User: A glutamate sits beside a patch of hydrophobic side chains on the strands of my target, the IrrE N-terminal-like domain-containing protein from Weissella. How does my antibody Fv meet this site?

Target: MDFSELEERIDTQINAAGIGMVYEELEPYDPDIVFIREGKHPLIVINALSATGIPVVARKAHELSHVLDGDGSARSYTFSIGFKNSAERIANRGMVWRLAKIIYEDIPLENRNYYDFMNWFNLPSDFEAIVEESVRHA

Starting Fv: VH: EVQLVESGAEVKKPGSSVKVSCKASGGTSDSAVVSWVRQAPGQGLEWMGRIFTVLDIARYAQKFQGRVTITADESTSTAYMELSSLRSEDTAVYYCARTDLITNPLALDYWGQGTTVTVSS VL: QSALTQPASVSGSLGQSVTISCTGTSSDFGRHARFSWYQQHPGKAPNLMIYDTNRASGVSNRFSGSKSGNTASLTISGLQAEDEADYYCSSFGRSVIFVFGGGTKLTVL

Co-folded model of the target and the binder:
């Protein structure tokens, strides 16, 4: 899968939402960070040295989903990857949905394979249910 | 209008340090990255480093690594550049410049007036 | 870091067009690298003129930027006396790290 067009479209959504973005060299297993500050533009920091194996476009979509889909209950100026709380579950679903909407916009349901999606983005098995749902309904 | 105002000119002896301030006023700078650029007499522009103020993370050009420290105080909208172990070749005008991560190009779109630092015995 | 190469000087007559070149390596102009152009009059701070192919706010349409391979170009048409200045190119990436060229002195004859 050539991610360059996909990343360009996600970057366009980030920019259109008024979200700043910068790349920093953090520790290899440090998560990407989103700052959500009252009265200020949200900011995304992408870890340029990420060793997680998840493609940068998926990580961008995840942070974008914190900003767009979050319920406003986050009180921290930093978010990071975690699969066990409601904020991260919402962001993971938004990530998968946003990617699937782009990838499958012109692909009939019968030609969609959600295991391919999981492999393309190196997603762990925890994602299977939301990926199947999103790929089916995209 | 965004304005960057730097601290006044400095005369320093070799071996000492200088700390230049850069205060932003007007408009919003909540997404700003502040760079420091110097220019020796009759010479070109030389990027020294920048700070992303939200994370308090600074990055430096290799030439200045170990001698320069860039910091920021978000509560006062002020960035600082400190250059240590000064030598005569550090005599230059020191500019701060801003990059906006949101609506403006990722370029140096606003500049301070420059701070002249003279290093002489 | 490789320096960006600019000619030391360029000249042109009033009303003519001139082009100032800026050449780097492939790493200077790689996948996510951008470029920008700055004008500096004597005793003044530099001023952003061009970022990629876009003019900065308030910059005359006589100024245009382009890129081909590892060379960025600033073209100034309809030269005026006030265009006499030093011009710097810069490359920068998404980590907001800048590299400047050596500068070009434009003389208007």
């Amino acid at each position: 899968m050539d991610f360059s067009e996909l990343e360009e479209r996600i970057d366009t959504q980030i920019n259109a939402a008024g979200i700043g973005m910068v790349y920093e060299e953090l520790e290899p297993y440090d998560p990407d960070i989103v700052f959500i500050r009252e009265g200020k533009h949200p900011l995304i920091v992408i870890n340029a040295l990420s060793a997680t194996g998840i493609p940068v476009v998926a990580r961008k979509a995840h942070e974008l989903s914190h900003v767009l889909d979050g319920d406003g209950s986050a009180r921290s100026y930093t978010f990071s990857i975690g699969f066990k709380n409601s904020a991260e579950r919402i962001a993971n679903r938004g990530m998968v949905w946003r990617l699937a909407k782009i990838i499958y916009e012109d692909i009939p349901l019968e030609n969609r394979n959600y295991y391919d999606f999981m492999n393309w983005f190196n997603l762990p098995s925890d994602f299977e249910a939301i990926v199947e749902e999103s790929v089916r309904h995209a | 209008e965004v304005q960057l105002v730097e601290s006044g000119a400095e005369v320093k002896k070799p071996g000492s340090s200088v700390k230049v301030s850069c205060k932003a006023s007007g408009g919003t700078s909540d997404s700003a990255v502040v760079s420091w650029v110097r220019q020796a007499p009759g010479q070109g522009l030389e990027w020294m480093g920048r700070i992303f103020t939200v994370l308090d993370i600074a990055r430096y050009a290799q030439k200045f690594q170990g001698r320069v420290t860039i910091t920021a105080d978000e509560s006062t909208s002020t960035a600082y550049m400190e250059l240590s172990s000064l030598r005569s070749e550090d005599t230059a005008v020191y500019y701060c410049a801003r990059t906006d991560l949101i609506t403006n190009p990722l370029a140096l779109d606003y500049w301070g007036q420059g701070t002249t630092v003279t290093v002489s015995s | 870091q490789s320096a960006l190469t600019q000619p030391a000087s360029v000249s042109g007559s009033l009303g003519q067009s001139v082009t100032i070149s800026c050449t780097g390596t492939s790493s200077d102009f790689g996948r996510h690298a951008r470029f920008s152009w700055y004008q500096q009059h004597p005793g003044k701070a530099p001023n952003l003129m061009i970022y990629d192919t876009n003019r900065a706010s308030g910059v005359s349409n006589r100024f245009s930027g382009s890129k081909s391979g590892n060379t960025a170009s600033l073209t100034i048409s309809g030269l005026q006396a006030e265009d006499e200045a030093d011009y710097y190119c810069s490359s920068f990436g998404r980590s907001v790290i800048f590299v400047f060229g050596g500068g070009t002195k434009l003389t208007v004859l």

Expert: All effects on binding here are estimated from modeled structures and have not been tested experimentally. Antibody residues carry H: or L: for the heavy or light chain, target residues have no prefix, and numbering is sequential along each chain.

That glutamate, Glu24, forms salt bridges with H:Arg50 and H:Arg59 in CDR-H2. From the same loop, H:Phe52, H:Val54 and H:Leu55 cover the patch made by Val22, Phe35, Leu43 and Val45, while CDR-L3 meets Tyr23.

User: What does H:p.Phe52Arg do?

Expert: It is predicted to be severely damaging. The phenylalanine rests against Val22, Leu43 and Val45, whereas the arginine variant has no reliable modeled placement. A charge is probably costly to bury among these nonpolar side chains. The starting Fv remains the working design.

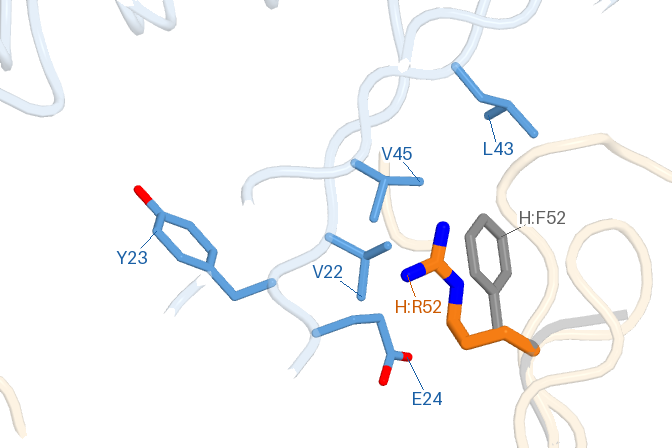
H:p.Phe52Arg is overlaid on the earlier pose near Val22, Leu43 and Val45, with the old side chain gray, the new one orange and target residues blue. These views use one predicted model apiece and draw its polar contacts as dashes; the discussion ignores those that don't recur across predictions.

User: And H:p.Val54Glu, further along that loop?

Expert: This mutation is predicted to be damaging and is left out. Valine touches Phe35 and Leu43, but with glutamate the binding arrangement becomes uncertain. Those neighbors likely offer a carboxylate nothing in exchange for the water it sheds.

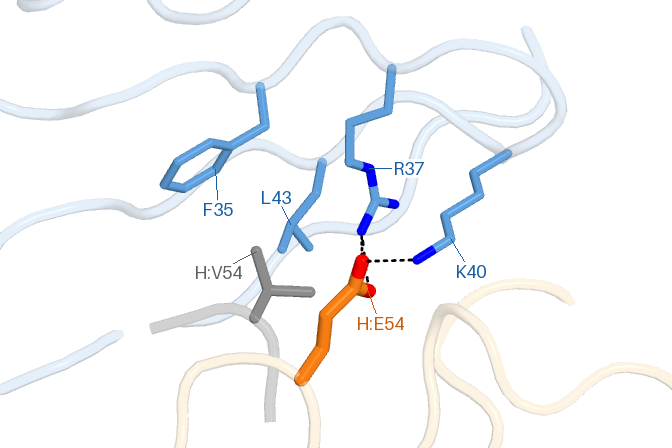
H:p.Val54Glu is shown with Phe35, Arg37, Lys40 and Leu43.

User: What about H:p.Ser31Glu together with H:p.Phe52Arg?

Expert: The pair is predicted to be severely damaging. H:Ser31 in CDR-H1 has no stable target contact, H:Phe52 gives up its hydrophobic ring, and the variant cannot be placed with confidence. The arginine is already very harmful alone, so the glutamate's effect is unclear. Neither is kept.

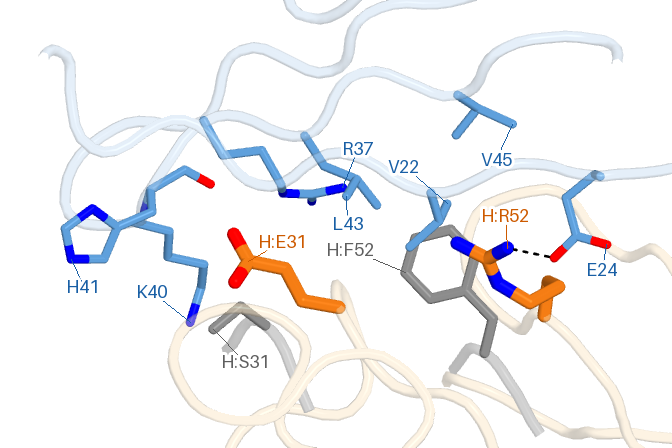
H:p.Ser31Glu and H:p.Phe52Arg appear with Val22, Arg37, His41, Leu43 and Val45.

User: How does L:p.Ser95Asn fare in CDR-L3?

Expert: It is predicted to be advantageous and joins the working design. Serine hydrogen-bonds to the Tyr23 backbone, while asparagine only grazes Glu25. Also lost are the backbone hydrogen bond between L:Arg94 and Tyr23, the H:Glu74 salt bridge to Lys40, and the contact of H:Leu55 with Val45. These contacts do not explain the gain.

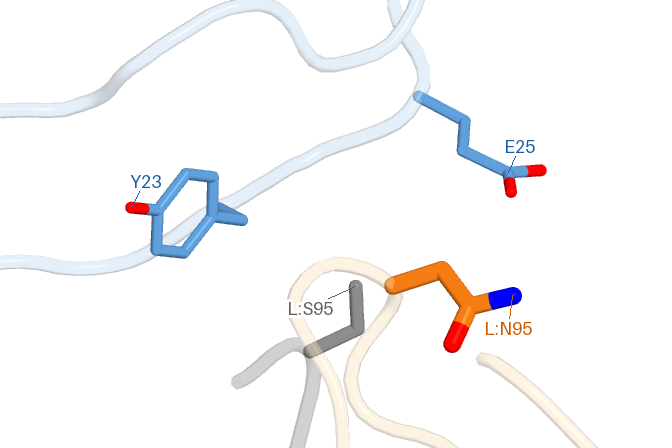
L:p.Ser95Asn is drawn beside Tyr23 and Glu25.

User: What happens with H:p.Arg59Gly?

Expert: The prediction is strongly damaging, so arginine stays. It pairs with Glu24 and hydrogen-bonds to the Glu25 backbone, and the glycine variant yields no dependable pose. Removing the whole side chain may both empty this spot and make CDR-H2 too flexible.

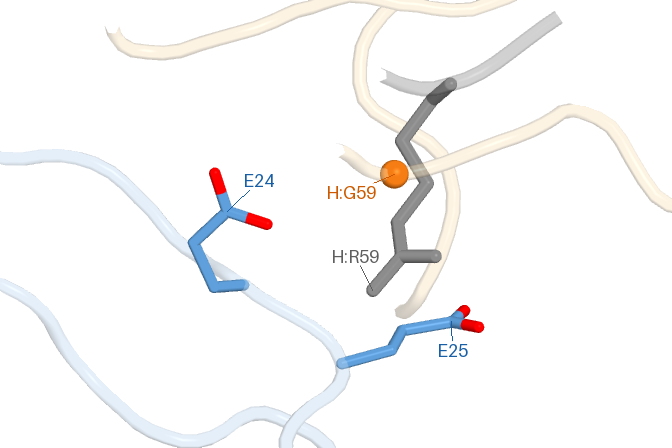
H:p.Arg59Gly is shown with Glu24 and Glu25.

User: And H:p.Arg59Asn at the same position?

Expert: Asparagine is predicted to be tolerated, with essentially no change, and is not adopted. It only brushes Glu24 and Glu25, while L:His32 gains a contact with Glu7. This salt bridge therefore seems dispensable, suggesting that glycine's penalty involves flexibility or lost bulk more than lost charge.

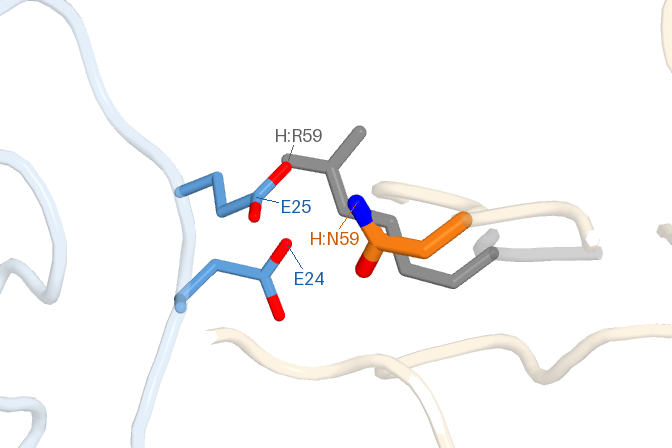
H:p.Arg59Asn appears next to Glu24 and Glu25.

User: What does H:p.Asp30Glu do in CDR-H1?

Expert: It is predicted to be tolerated, leaving the design about level. Aspartate forms a salt bridge with Arg37, and the longer glutamate reaches Lys40 as well, but H:Ile102 loses touch with Ile19. The changes may offset each other, or an extra ion pair on a target loop may be worth little. Aspartate stays.

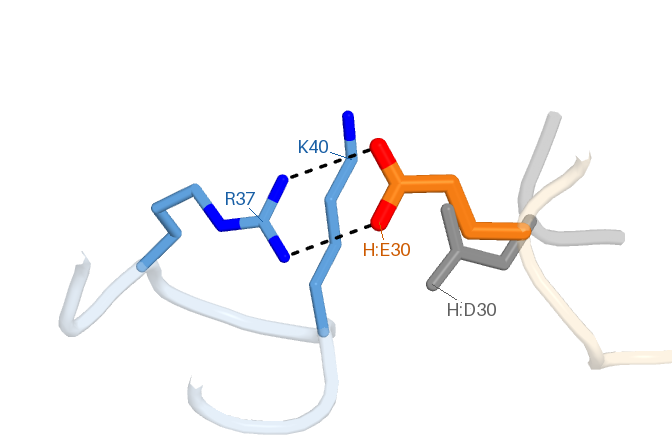
H:p.Asp30Glu is drawn with Arg37 and Lys40.

User: How about its neighbor, with H:p.Ser31Tyr?

Expert: A damaging effect is predicted. Where serine has no lasting contact, tyrosine lies against Arg37, His41, Pro42 and Leu43, hydrogen-bonding to Arg37 and the His41 backbone. H:Asp30 also gains a bond to that backbone but loses its Arg37 salt bridge. Meanwhile H:Phe52 leaves Val45 and H:Val54 leaves Phe35. The bulky ring seems to make its contacts at the expense of more valuable ones, and serine is retained.

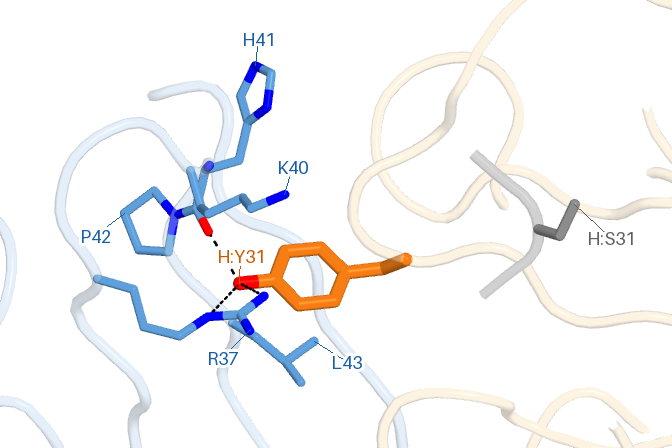
H:p.Ser31Tyr is shown near Arg37, His41, Pro42 and Leu43, with the earlier binder overlaid on the new pose.

User: What about H:p.Phe52Leu?

Expert: Leucine is predicted to be advantageous and is carried forward. It keeps the ring's contacts with Val22, Glu24 and Val45 and gives up Leu43, while H:Leu55 gains Ile33. Unlike arginine, it preserves the nonpolar character of the position, and its smaller size may let the loop settle more closely.

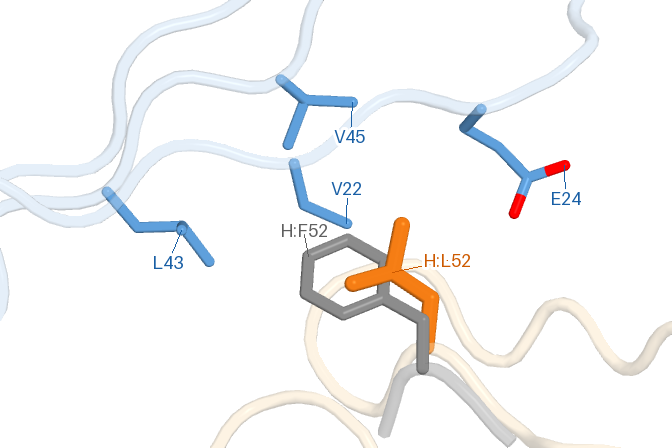
H:p.Phe52Leu appears among Val22, Glu24, Leu43 and Val45.

User: What follows from H:p.Arg50Trp?

Expert: This variant is predicted to be severely damaging and is set aside. Tryptophan cannot replace the salt bridge to Glu24, and no trustworthy pose emerges. Lost charge pairing, crowding by the rigid ring, or both could be responsible.

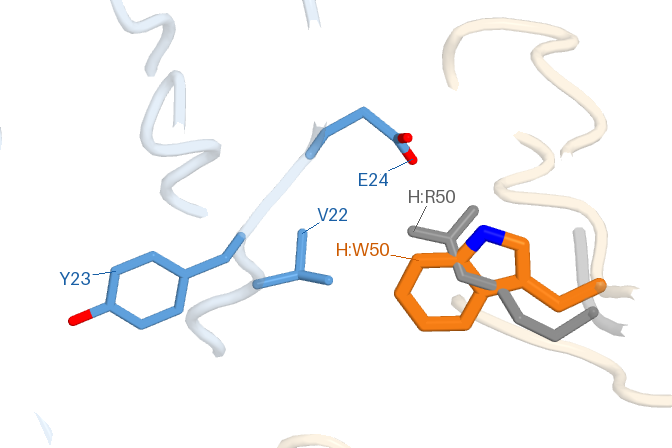
H:p.Arg50Trp is drawn with Val22, Tyr23 and Glu24.

User: And H:p.Leu55Val combined with H:p.Arg59Phe?

Expert: Together they are predicted to be strongly damaging, so neither is kept. H:Leu55 touches Ile33, Phe35 and Val45, whereas valine meets Phe35, Arg37 and Leu43. Phenylalanine replaces the arginine's polar bonds with packing against Glu24, Leu26 and Val45.

The antibody shifts, bringing H:Ile57 to Phe35 and L:His32 to Ser4, but H:Leu52 loses Glu24 and Val45, and H:Val54 loses Phe35. The disturbed seating of CDR-H2 is a plausible cause, though neither mutation can be blamed individually.

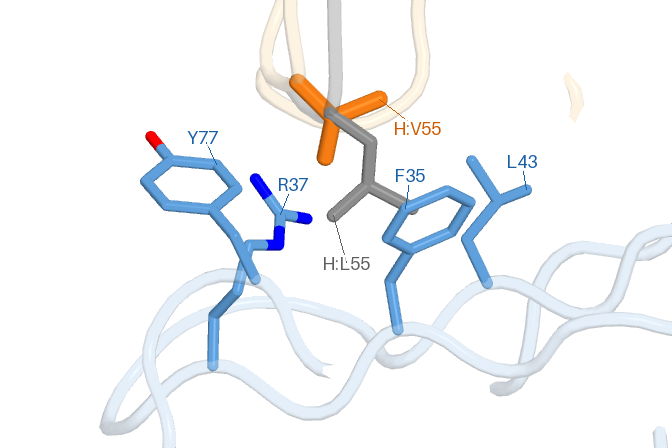
H:p.Leu55Val is shown near Phe35, Arg37 and Leu43, with the earlier binder superimposed on the new pose.

User: What does L:p.Ile97Leu do?

Expert: It is predicted to be tolerated, making no appreciable difference. Neither side chain consistently reaches the target from this CDR-L3 position, and the two are chemically alike. The working design keeps isoleucine.

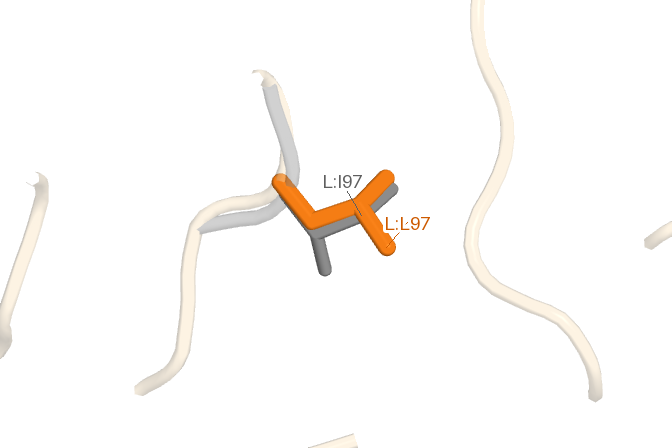
L:p.Ile97Leu is shown with no target residue close enough to draw.

User: How do L:p.Phe35Ile and L:p.Phe92Ser fare together?

Expert: The combination is predicted to be advantageous, and both enter the working design. These positions, in CDR-L1 and CDR-L3 respectively, have no stable target contact before or after. Elsewhere, L:Arg94 regains its backbone hydrogen bond with Tyr23, L:Val96 trades Glu25 for Val22, and H:Val54 adds Arg37. Smaller side chains may let the loops rearrange, but the share of each mutation is unknown.

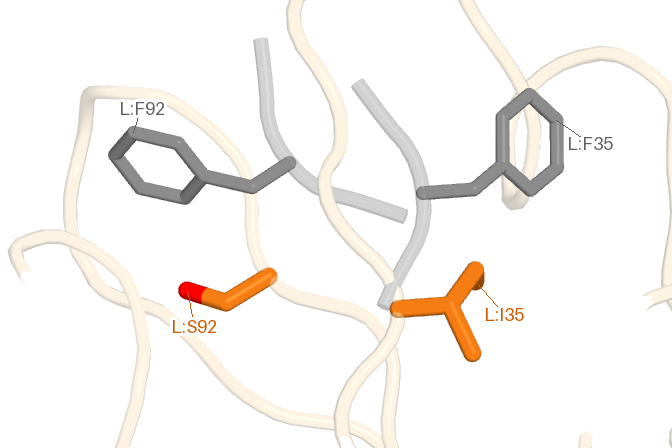
L:p.Phe35Ile and L:p.Phe92Ser appear with no target residue near enough to include.

User: What about H:p.Val54Tyr with H:p.Ile57Leu?

Expert: That pair is predicted to be damaging and is dropped. Tyrosine keeps Phe35 and Arg37 and adds hydrogen bonds to Arg37 and Lys40, but loses Leu43. Leucine touches Glu24 as isoleucine does, and H:Arg59 gains packing there. However, H:Leu52 loses Val45 and H:Ile102 loses its backbone hydrogen bond to Asn15. The new polar bonds may not repay the disturbed fit, although the two mutations' effects cannot be separated.

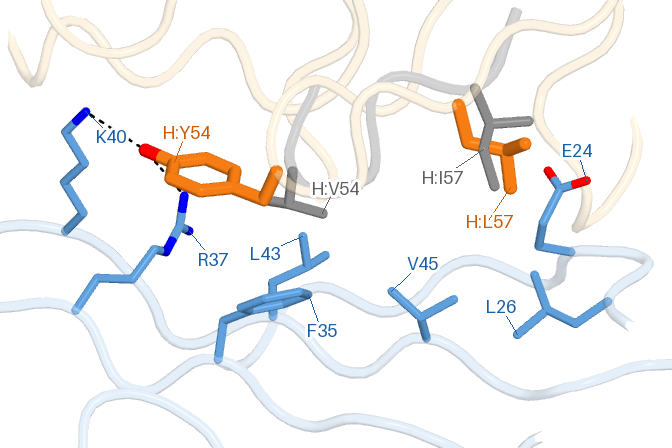
H:p.Val54Tyr and H:p.Ile57Leu are drawn with Glu24, Phe35, Arg37, Lys40 and Leu43.

User: Which design comes out best overall?

Expert: The one carrying H:p.Phe52Leu, L:p.Phe35Ile, L:p.Phe92Ser and L:p.Ser95Asn. It is predicted to be far better than the starting Fv, and its interface is modeled with confidence.

Final Fv: VH: EVQLVESGAEVKKPGSSVKVSCKASGGTSDSAVVSWVRQAPGQGLEWMGRILTVLDIARYAQKFQGRVTITADESTSTAYMELSSLRSEDTAVYYCARTDLITNPLALDYWGQGTTVTVSS VL: QSALTQPASVSGSLGQSVTISCTGTSSDFGRHARISWYQQHPGKAPNLMIYDTNRASGVSNRFSGSKSGNTASLTISGLQAEDEADYYCSSSGRNVIFVFGGGTKLTVL

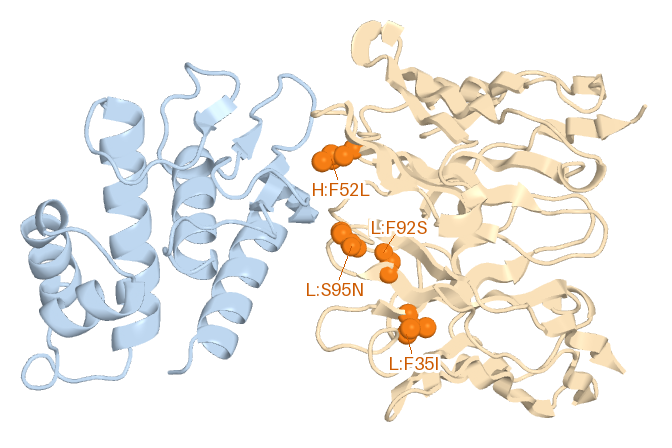
The whole final complex shows the target in pale blue and the binder in pale orange, with side chains that differ from the start as orange spheres.

User: So what does this target want from a binder?

Expert: The predictions favor moderately sized nonpolar side chains at H:Leu52, H:Val54 and H:Leu55, covering Val22, Ile33, Phe35, Leu43 and Val45. Beside them, they favor H:Arg50 pairing with Glu24, while H:Arg59 can yield to asparagine but not to glycine.

Around this core, the model pairs H:Asp30 with Arg37, L:Arg31 with Glu8 and L:Arg94 with Glu7. L:Arg94 also holds Tyr23, and H:Ile102 in CDR-H3 lies against Gly18, Ile19 and His41. In the light chain, L:Asn95 and the smaller pair L:Ile35 and L:Ser92 are favored despite little or no direct contact.

The predictions argue against placing charges on the hydrophobic patch, replacing H:Arg50 with tryptophan, and adding bulky rings in variants that gain contacts while unseating CDR-H2.